# Reading a minibinder interface on a CYTH domain-containing protein

The starting design is a 66-residue minibinder that lays its first strand along a strand of its target, a CYTH domain-containing protein from Agaricomycetes. All structures and effects on binding described here are a model's predictions, not measurements.

Target: MRLFHRKEAPWEVVDTKSVEPVAMFDEDEDLDVLRVADADITVAYTVDLGRVQEAPGLRGALEGARLQVLKRAAFAHYNILLHEGWRLTLLRRGKKHRVEVRYTGRAAYVAGKLPALPPPPFVALLDLCRSRAIADMKLEGIEMSTLRSEC

Starting binder: MKFKPIPSTLKIYIDGQEYRVFGYFELDDGTAEIILQNVDDPDDFEPAYMTKEEFEQFKKLMKRLQ

Binder K11, Y13 and D15 pair backbones with target E20, S18 and T16. Nonpolar binder side chains gather around target F122, L125 and L128, while the binder's helix rests against target loops near V22 and P121. Below, residues belong to the binder unless marked as the target's.

## Round 1: D43H/E54F

The predicted effect of D43H/E54F is strongly negative. Helix residue E54 starts with a salt bridge to target R59, which phenylalanine cannot form, while loop residue D43 has no lasting contact. The edited binder cannot be placed reliably, so the cause remains uncertain.

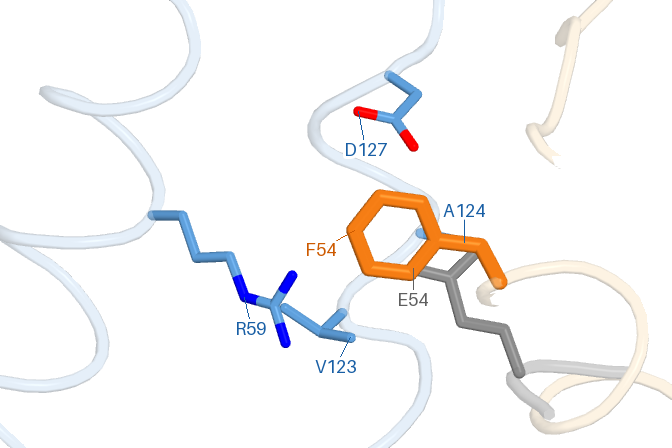
E54F near target R59 and V123, with the old side chain gray, the new one orange and target residues blue. In every panel, a dashed line is a polar contact in that particular model; a bond that most other predictions lack is treated as absent in the text.

## Round 2: L61I/K63Y

L61I/K63Y is roughly neutral in prediction. On the helix, isoleucine lies against target V22 and P121 just as leucine does. Y63 gives up the salt bridge to target D28, which suggests that this charge pair is dispensable.

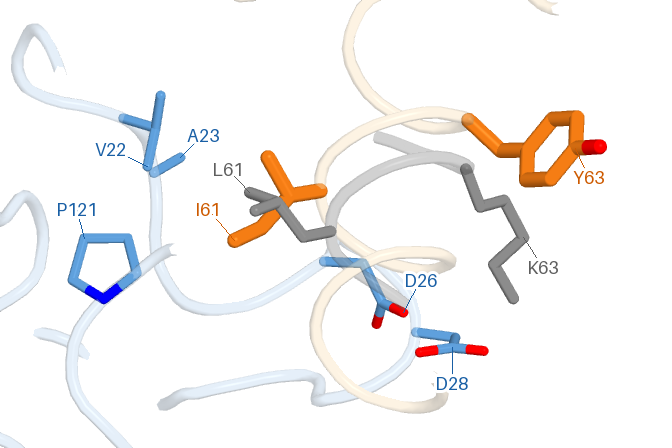
L61I and K63Y beside target V22, D28 and P121.

## Round 3: E54G/K63R

With E54G/K63R, the predicted effect is about neutral. The helix loses its salt bridges to target R59 and D28, and the binder shifts, pairing the backbone of Y49 with target C129. New contacts may offset the losses. The starting design remains the best so far.

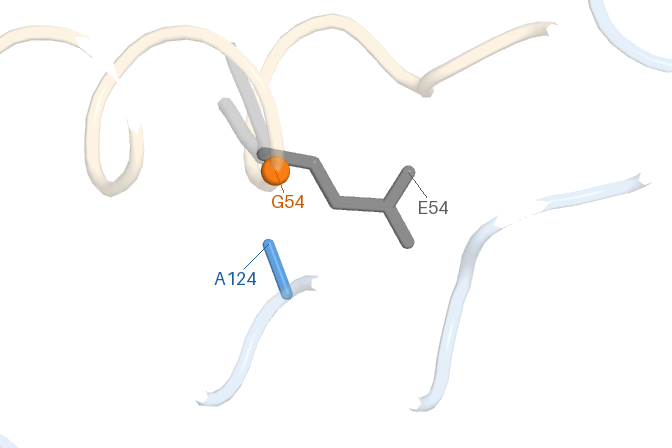
E54G near target A124, with the old binder laid onto the new pose.

## Round 4: E46Y/P47T

E46Y/P47T has a positive predicted effect, and both edits are carried forward. On strand 4, Y46 replaces a salt bridge to target R130 with a hydrogen bond and lies along target L128, C129 and R130. Unlike proline, threonine offers a backbone NH and a hydroxyl: T47 pairs with the backbone of target C129 and hydrogen-bonds to target S131. F45 also pairs with target S131. This added pairing plausibly helps, though neither edit is tested alone.

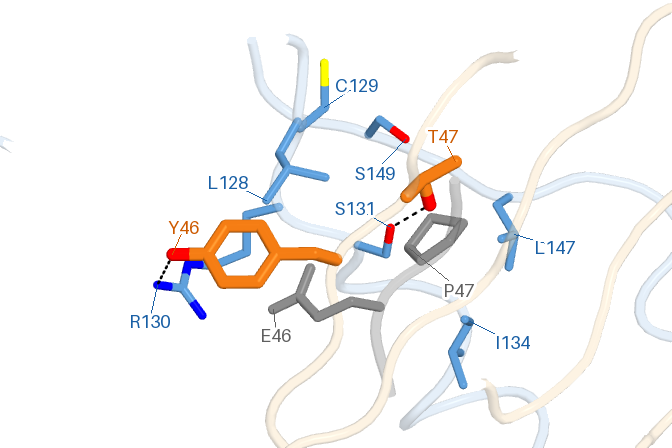
E46Y and P47T alongside target L128, C129, R130 and S131.

## Round 5: D15E/E54Q

For D15E/E54Q, the predicted effect is negative. Loop residue E15 keeps a negative charge near target D15 and loses the side-chain hydrogen bond to the backbone of target T16. Q54 gives up the salt bridge to target R59 and only grazes target V123. K60 and K63 lose salt bridges too. Either edit could be responsible.

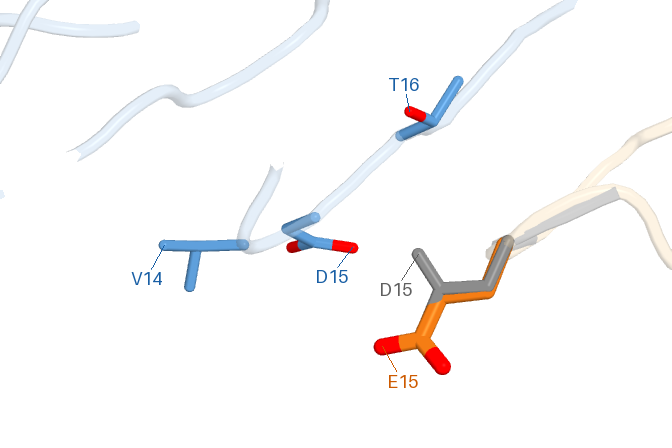
D15E next to target V14, D15 and T16.

## Round 6: L36M/Y46F

L36M/Y46F comes out negative in prediction. On strand 3, M36 reaches beyond target F122 to target L125 and L128. F46 keeps the ring contacts but lacks the hydroxyl to bond with target R130, and T47 loses its backbone hydrogen bond to target S131. The polar losses may outweigh the added packing.

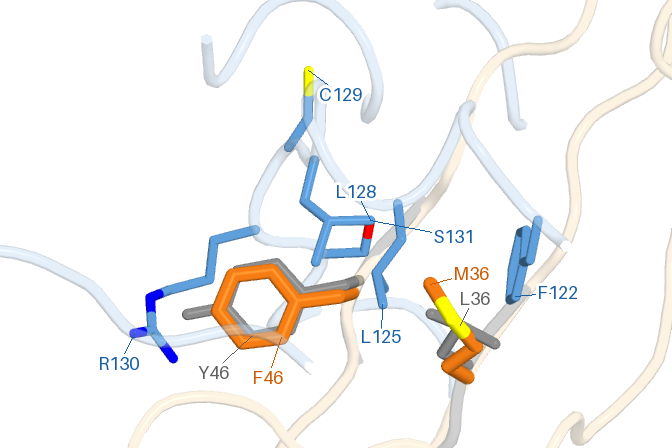
Y46F and L36M among target F122, L125, L128 and R130.

## Round 7: Q57A/L61I

The predicted effect of Q57A/L61I is strongly positive, giving a new best design so far. A57 stays against target P119, although glutamine's hydrogen bond is gone. I61 touches target V22, M24 and P121, where leucine in this design reaches only target V22. A small residue at 57 may let the helix settle against these nonpolar loops. L61I is also part of the neutral pair in round 2, so the gain cannot be assigned to it alone.

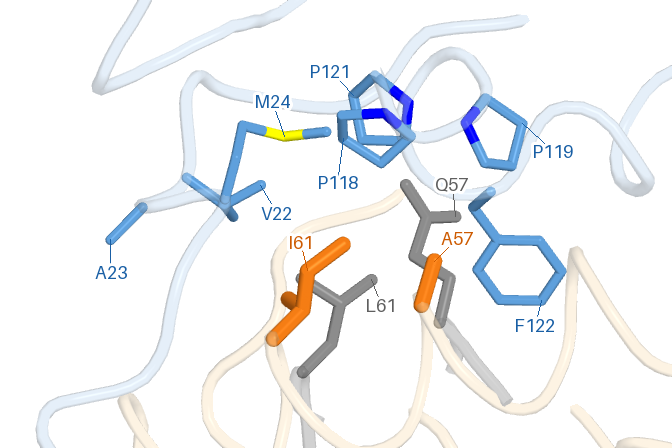
L61I and Q57A facing target V22, M24, P119 and P121.

## Round 8: D15N/I34M

D15N/I34M gives a positive predicted effect, and both edits join the best design so far. Asparagine keeps aspartate's bonds to target T16 and replaces the like-charge encounter with target D15 by a hydrogen bond. On strand 3, M34 touches target F122 as isoleucine does. Relief of repulsion is a likely explanation, but methionine may contribute.

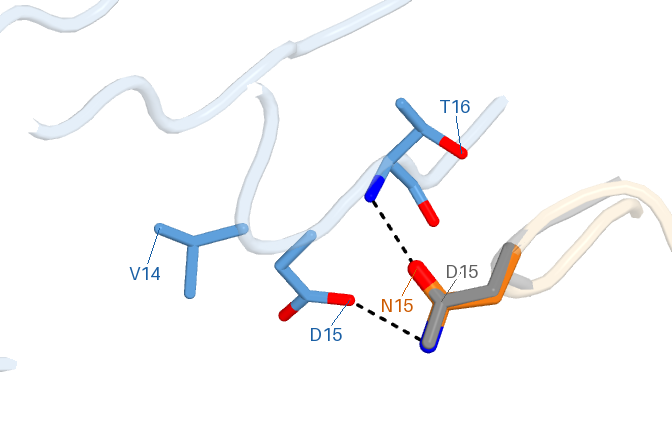
D15N beside target V14, D15 and T16.

## Round 9: Y46W/I61W

With Y46W/I61W, the predicted effect is negative. W61 spreads further, reaching target P119 and P120 and bonding to the backbone of target M24. However, W46 loses tyrosine's hydrogen bond to target R130, and F45 no longer pairs with target S131. Broader contact on the helix apparently fails to repay the losses on strand 4, or is itself a poor fit.

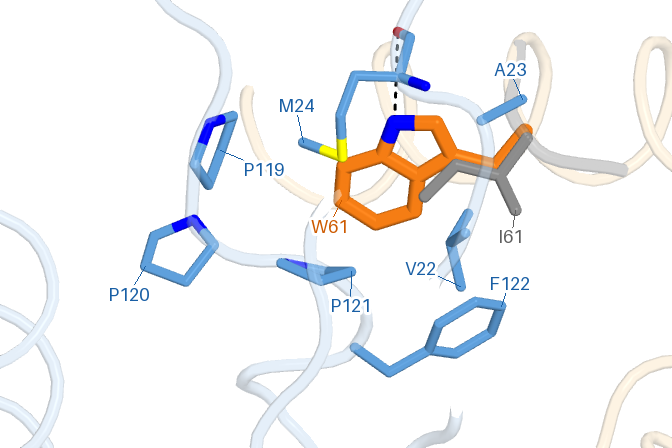
I61W against target V22, M24 and P119 through F122.

## Round 10: A48R/Y49I

A48R/Y49I has a strongly negative predicted effect. On strand 4, R48 stays against target A124 and adds a salt bridge to target D127, while I49 loses tyrosine's faint touch on target A124. Elsewhere, E33 loses its salt bridge to target R148 and E54 leaves target P119. Arginine may be too bulky here, but the contacts do not fully explain so large a drop.

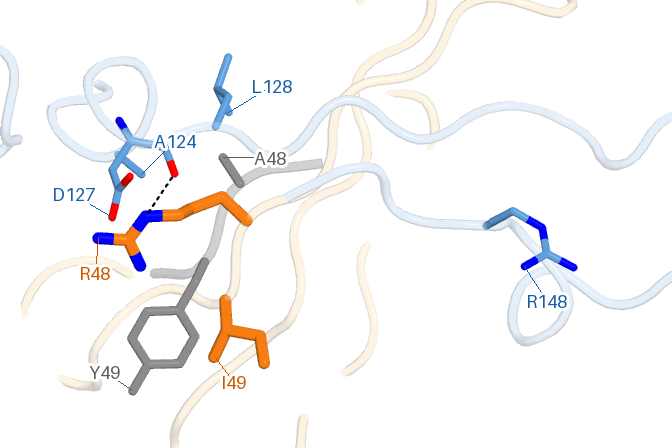
A48R and Y49I near target A124, D127 and R148.

## Round 11: I12Y/P42I

For I12Y/P42I, the prediction is strongly negative. On strand 1, I12 sits among target V19, F122 and L125. Tyrosine loses target V19, and neighbouring K11 unpairs from target E20. Loop position 42 loses only a glancing contact with target K138. The large ring probably disturbs the strand pairing, though removing proline could also matter.

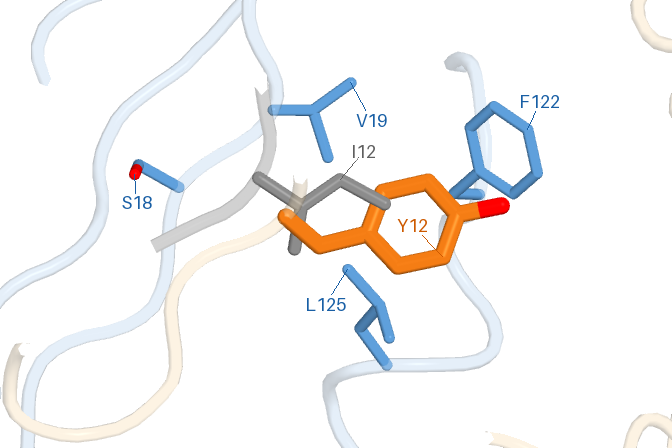
I12Y among target S18, V19, F122 and L125.

## Round 12: F3W/Y13A

The predicted effect of F3W/Y13A is about neutral, so the edits are left behind. Loop position 3 loses its contacts with target V33 and L82. A13 no longer leans on target E20 but keeps its backbone bond to target S18, which seems to matter more than the ring.

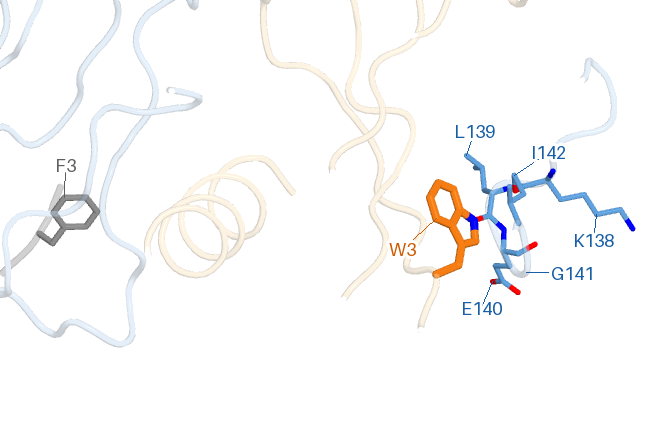
F3W with target K138 through I142, the old binder laid onto the new pose.

## Round 13: I6M/F45L

I6M/F45L leaves the prediction essentially unchanged. Loop position 6 exchanges target L82 for target H83. L45 loses the ring's contact with target I134 but still pairs with target S131, a backbone bond that needs no aromatic side chain.

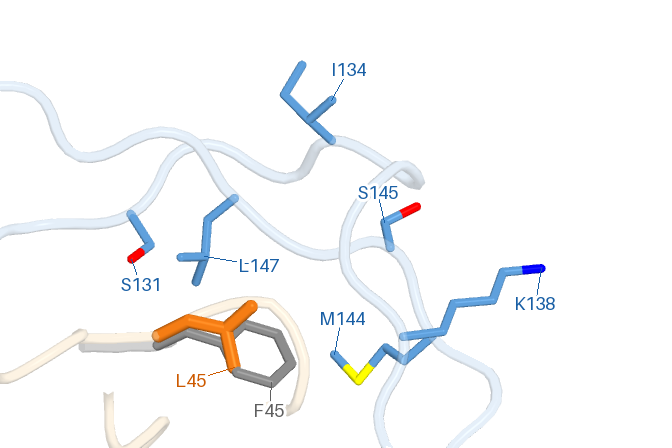
F45L near target S131, I134 and K138.

## Round 14: L10A/Y19I

For L10A/Y19I, the predicted effect is close to neutral. Even alanine at loop position 10 reaches target F122, and position 19 on strand 2 has no persistent contact before or after. Packing gained around target F122 and L125 may balance losses at target I134 and R148.

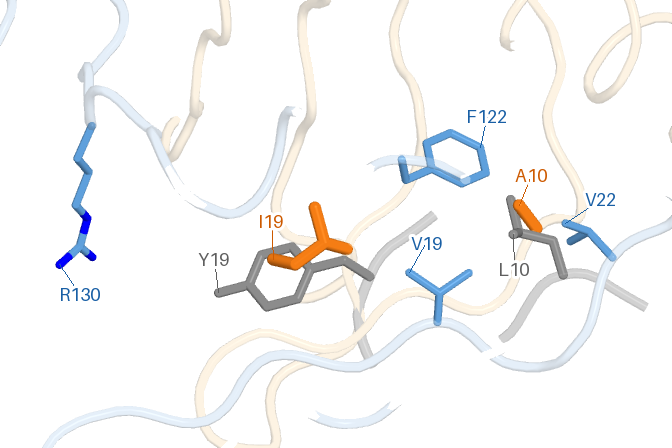
L10A and Y19I with target V19, V22, F122 and R130.

## Round 15: E53R/R64V

E53R/R64V makes little predicted difference. On the helix, R53 stays on target P119 and bonds to the backbone of target L117, but approaches the like charge of target R66. V64 retains target D26 while losing target A23 and F25, and K63 gains a salt bridge to target D26. These changes may cancel.

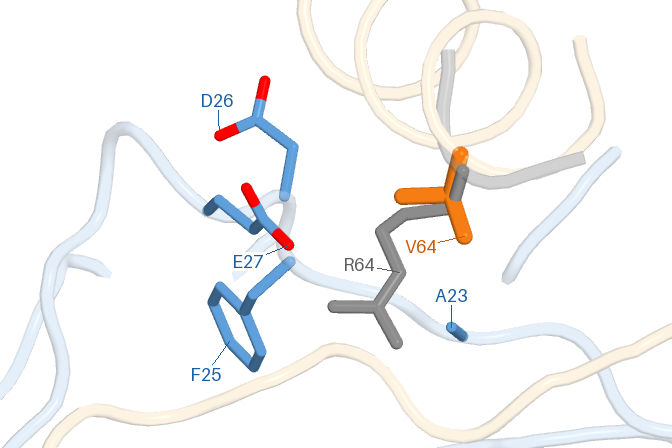
R64V beside target A23, F25, D26 and E27.

## Round 16: I12L/N15G

The prediction for I12L/N15G is about neutral. L12 loses target L125 but, unlike tyrosine, holds both target V19 and F122. G15 keeps only the backbone pairing with target T16. This suggests that avoiding negative charge at 15 matters more than asparagine's extra hydrogen bonds.

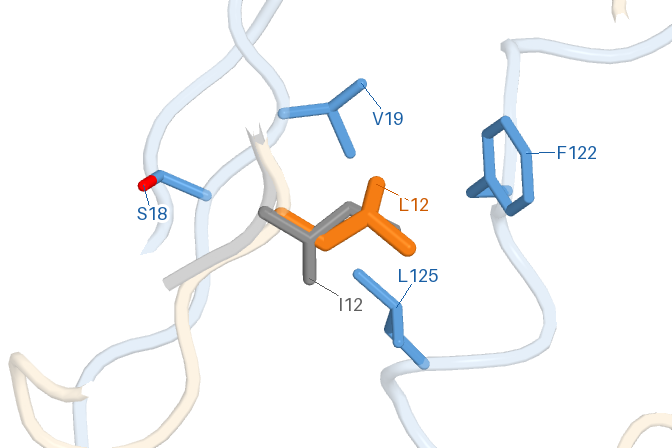
I12L among target S18, V19, F122 and L125.

## Round 17: I6M/T9I

I6M/T9I has no clear predicted effect. M6 again trades target L82 for target H83. T9 only brushes target P21, and isoleucine adds an equally light touch on target V22. Both loop positions appear peripheral.

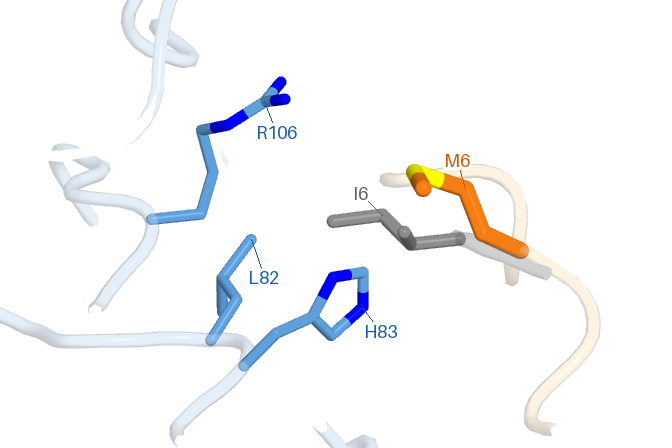
I6M near target L82, H83 and R106.

## Round 18: F45A/M50Q

With F45A/M50Q, the predicted effect is roughly neutral, and the best design so far stands. On strand 4, A45 preserves both the pairing with target S131 and contact with target I134. Position 50 skims target A124 with either side chain, so little seems at stake there.

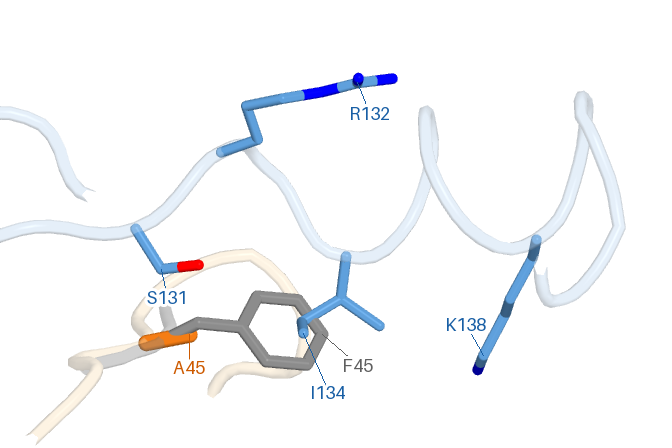
F45A beside target S131, R132, I134 and K138.

## What the predictions favor

The best design overall comes from round 8 and carries D15N/I34M/E46Y/P47T/Q57A/L61I. It is predicted to be far better than the start, with a confidently modelled interface.

Final binder: MKFKPIPSTLKIYINGQEYRVFGYFELDDGTAEMILQNVDDPDDFYTAYMTKEEFEAFKKIMKRLQ

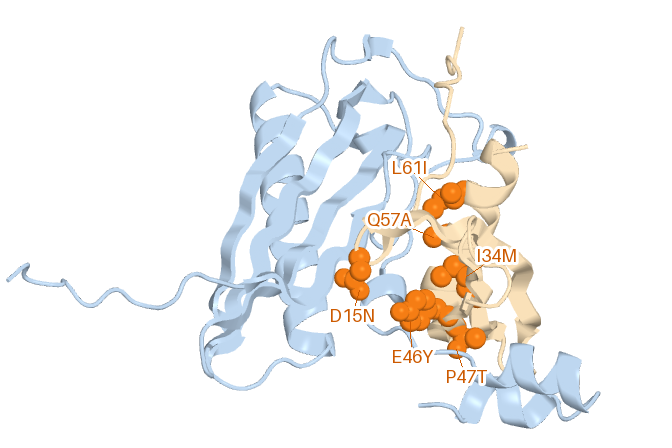
The final complex, with the target pale blue, the binder pale orange and side chains that differ from the start as orange spheres.

Because edits come in pairs, preferences at single positions are inferences. The predictions favor backbone pairing on either side of a nonpolar centre: binder positions 11, 13 and 15 with target E20, S18 and T16, and positions 45 and 47 with target S131 and C129. Threonine suits 47, while 13 and 45 tolerate alanine. Position 46 favors tyrosine, which both packs and hydrogen-bonds to target R130, and position 15 favors an uncharged residue beside target D15.

In the centre, target F122 is surrounded by binder I12, V21, M34, F58 and I61, with leucine also accepted at 12. On the helix, the favored combination is alanine at 57 against target P119, isoleucine at 61 against target V22, M24 and P121, and glutamate at 54 facing target R59, although glycine at 54 is tolerated in a shifted pose.

The predictions argue against an acid at 15, bulky replacements at 12 or 48, and rings at 46 that lose the bond to target R130. Phenylalanine or glutamine at 54 and tryptophan at 61 also appear only in poorer designs. Extra contacts seem to offer little when they come at the expense of backbone pairing.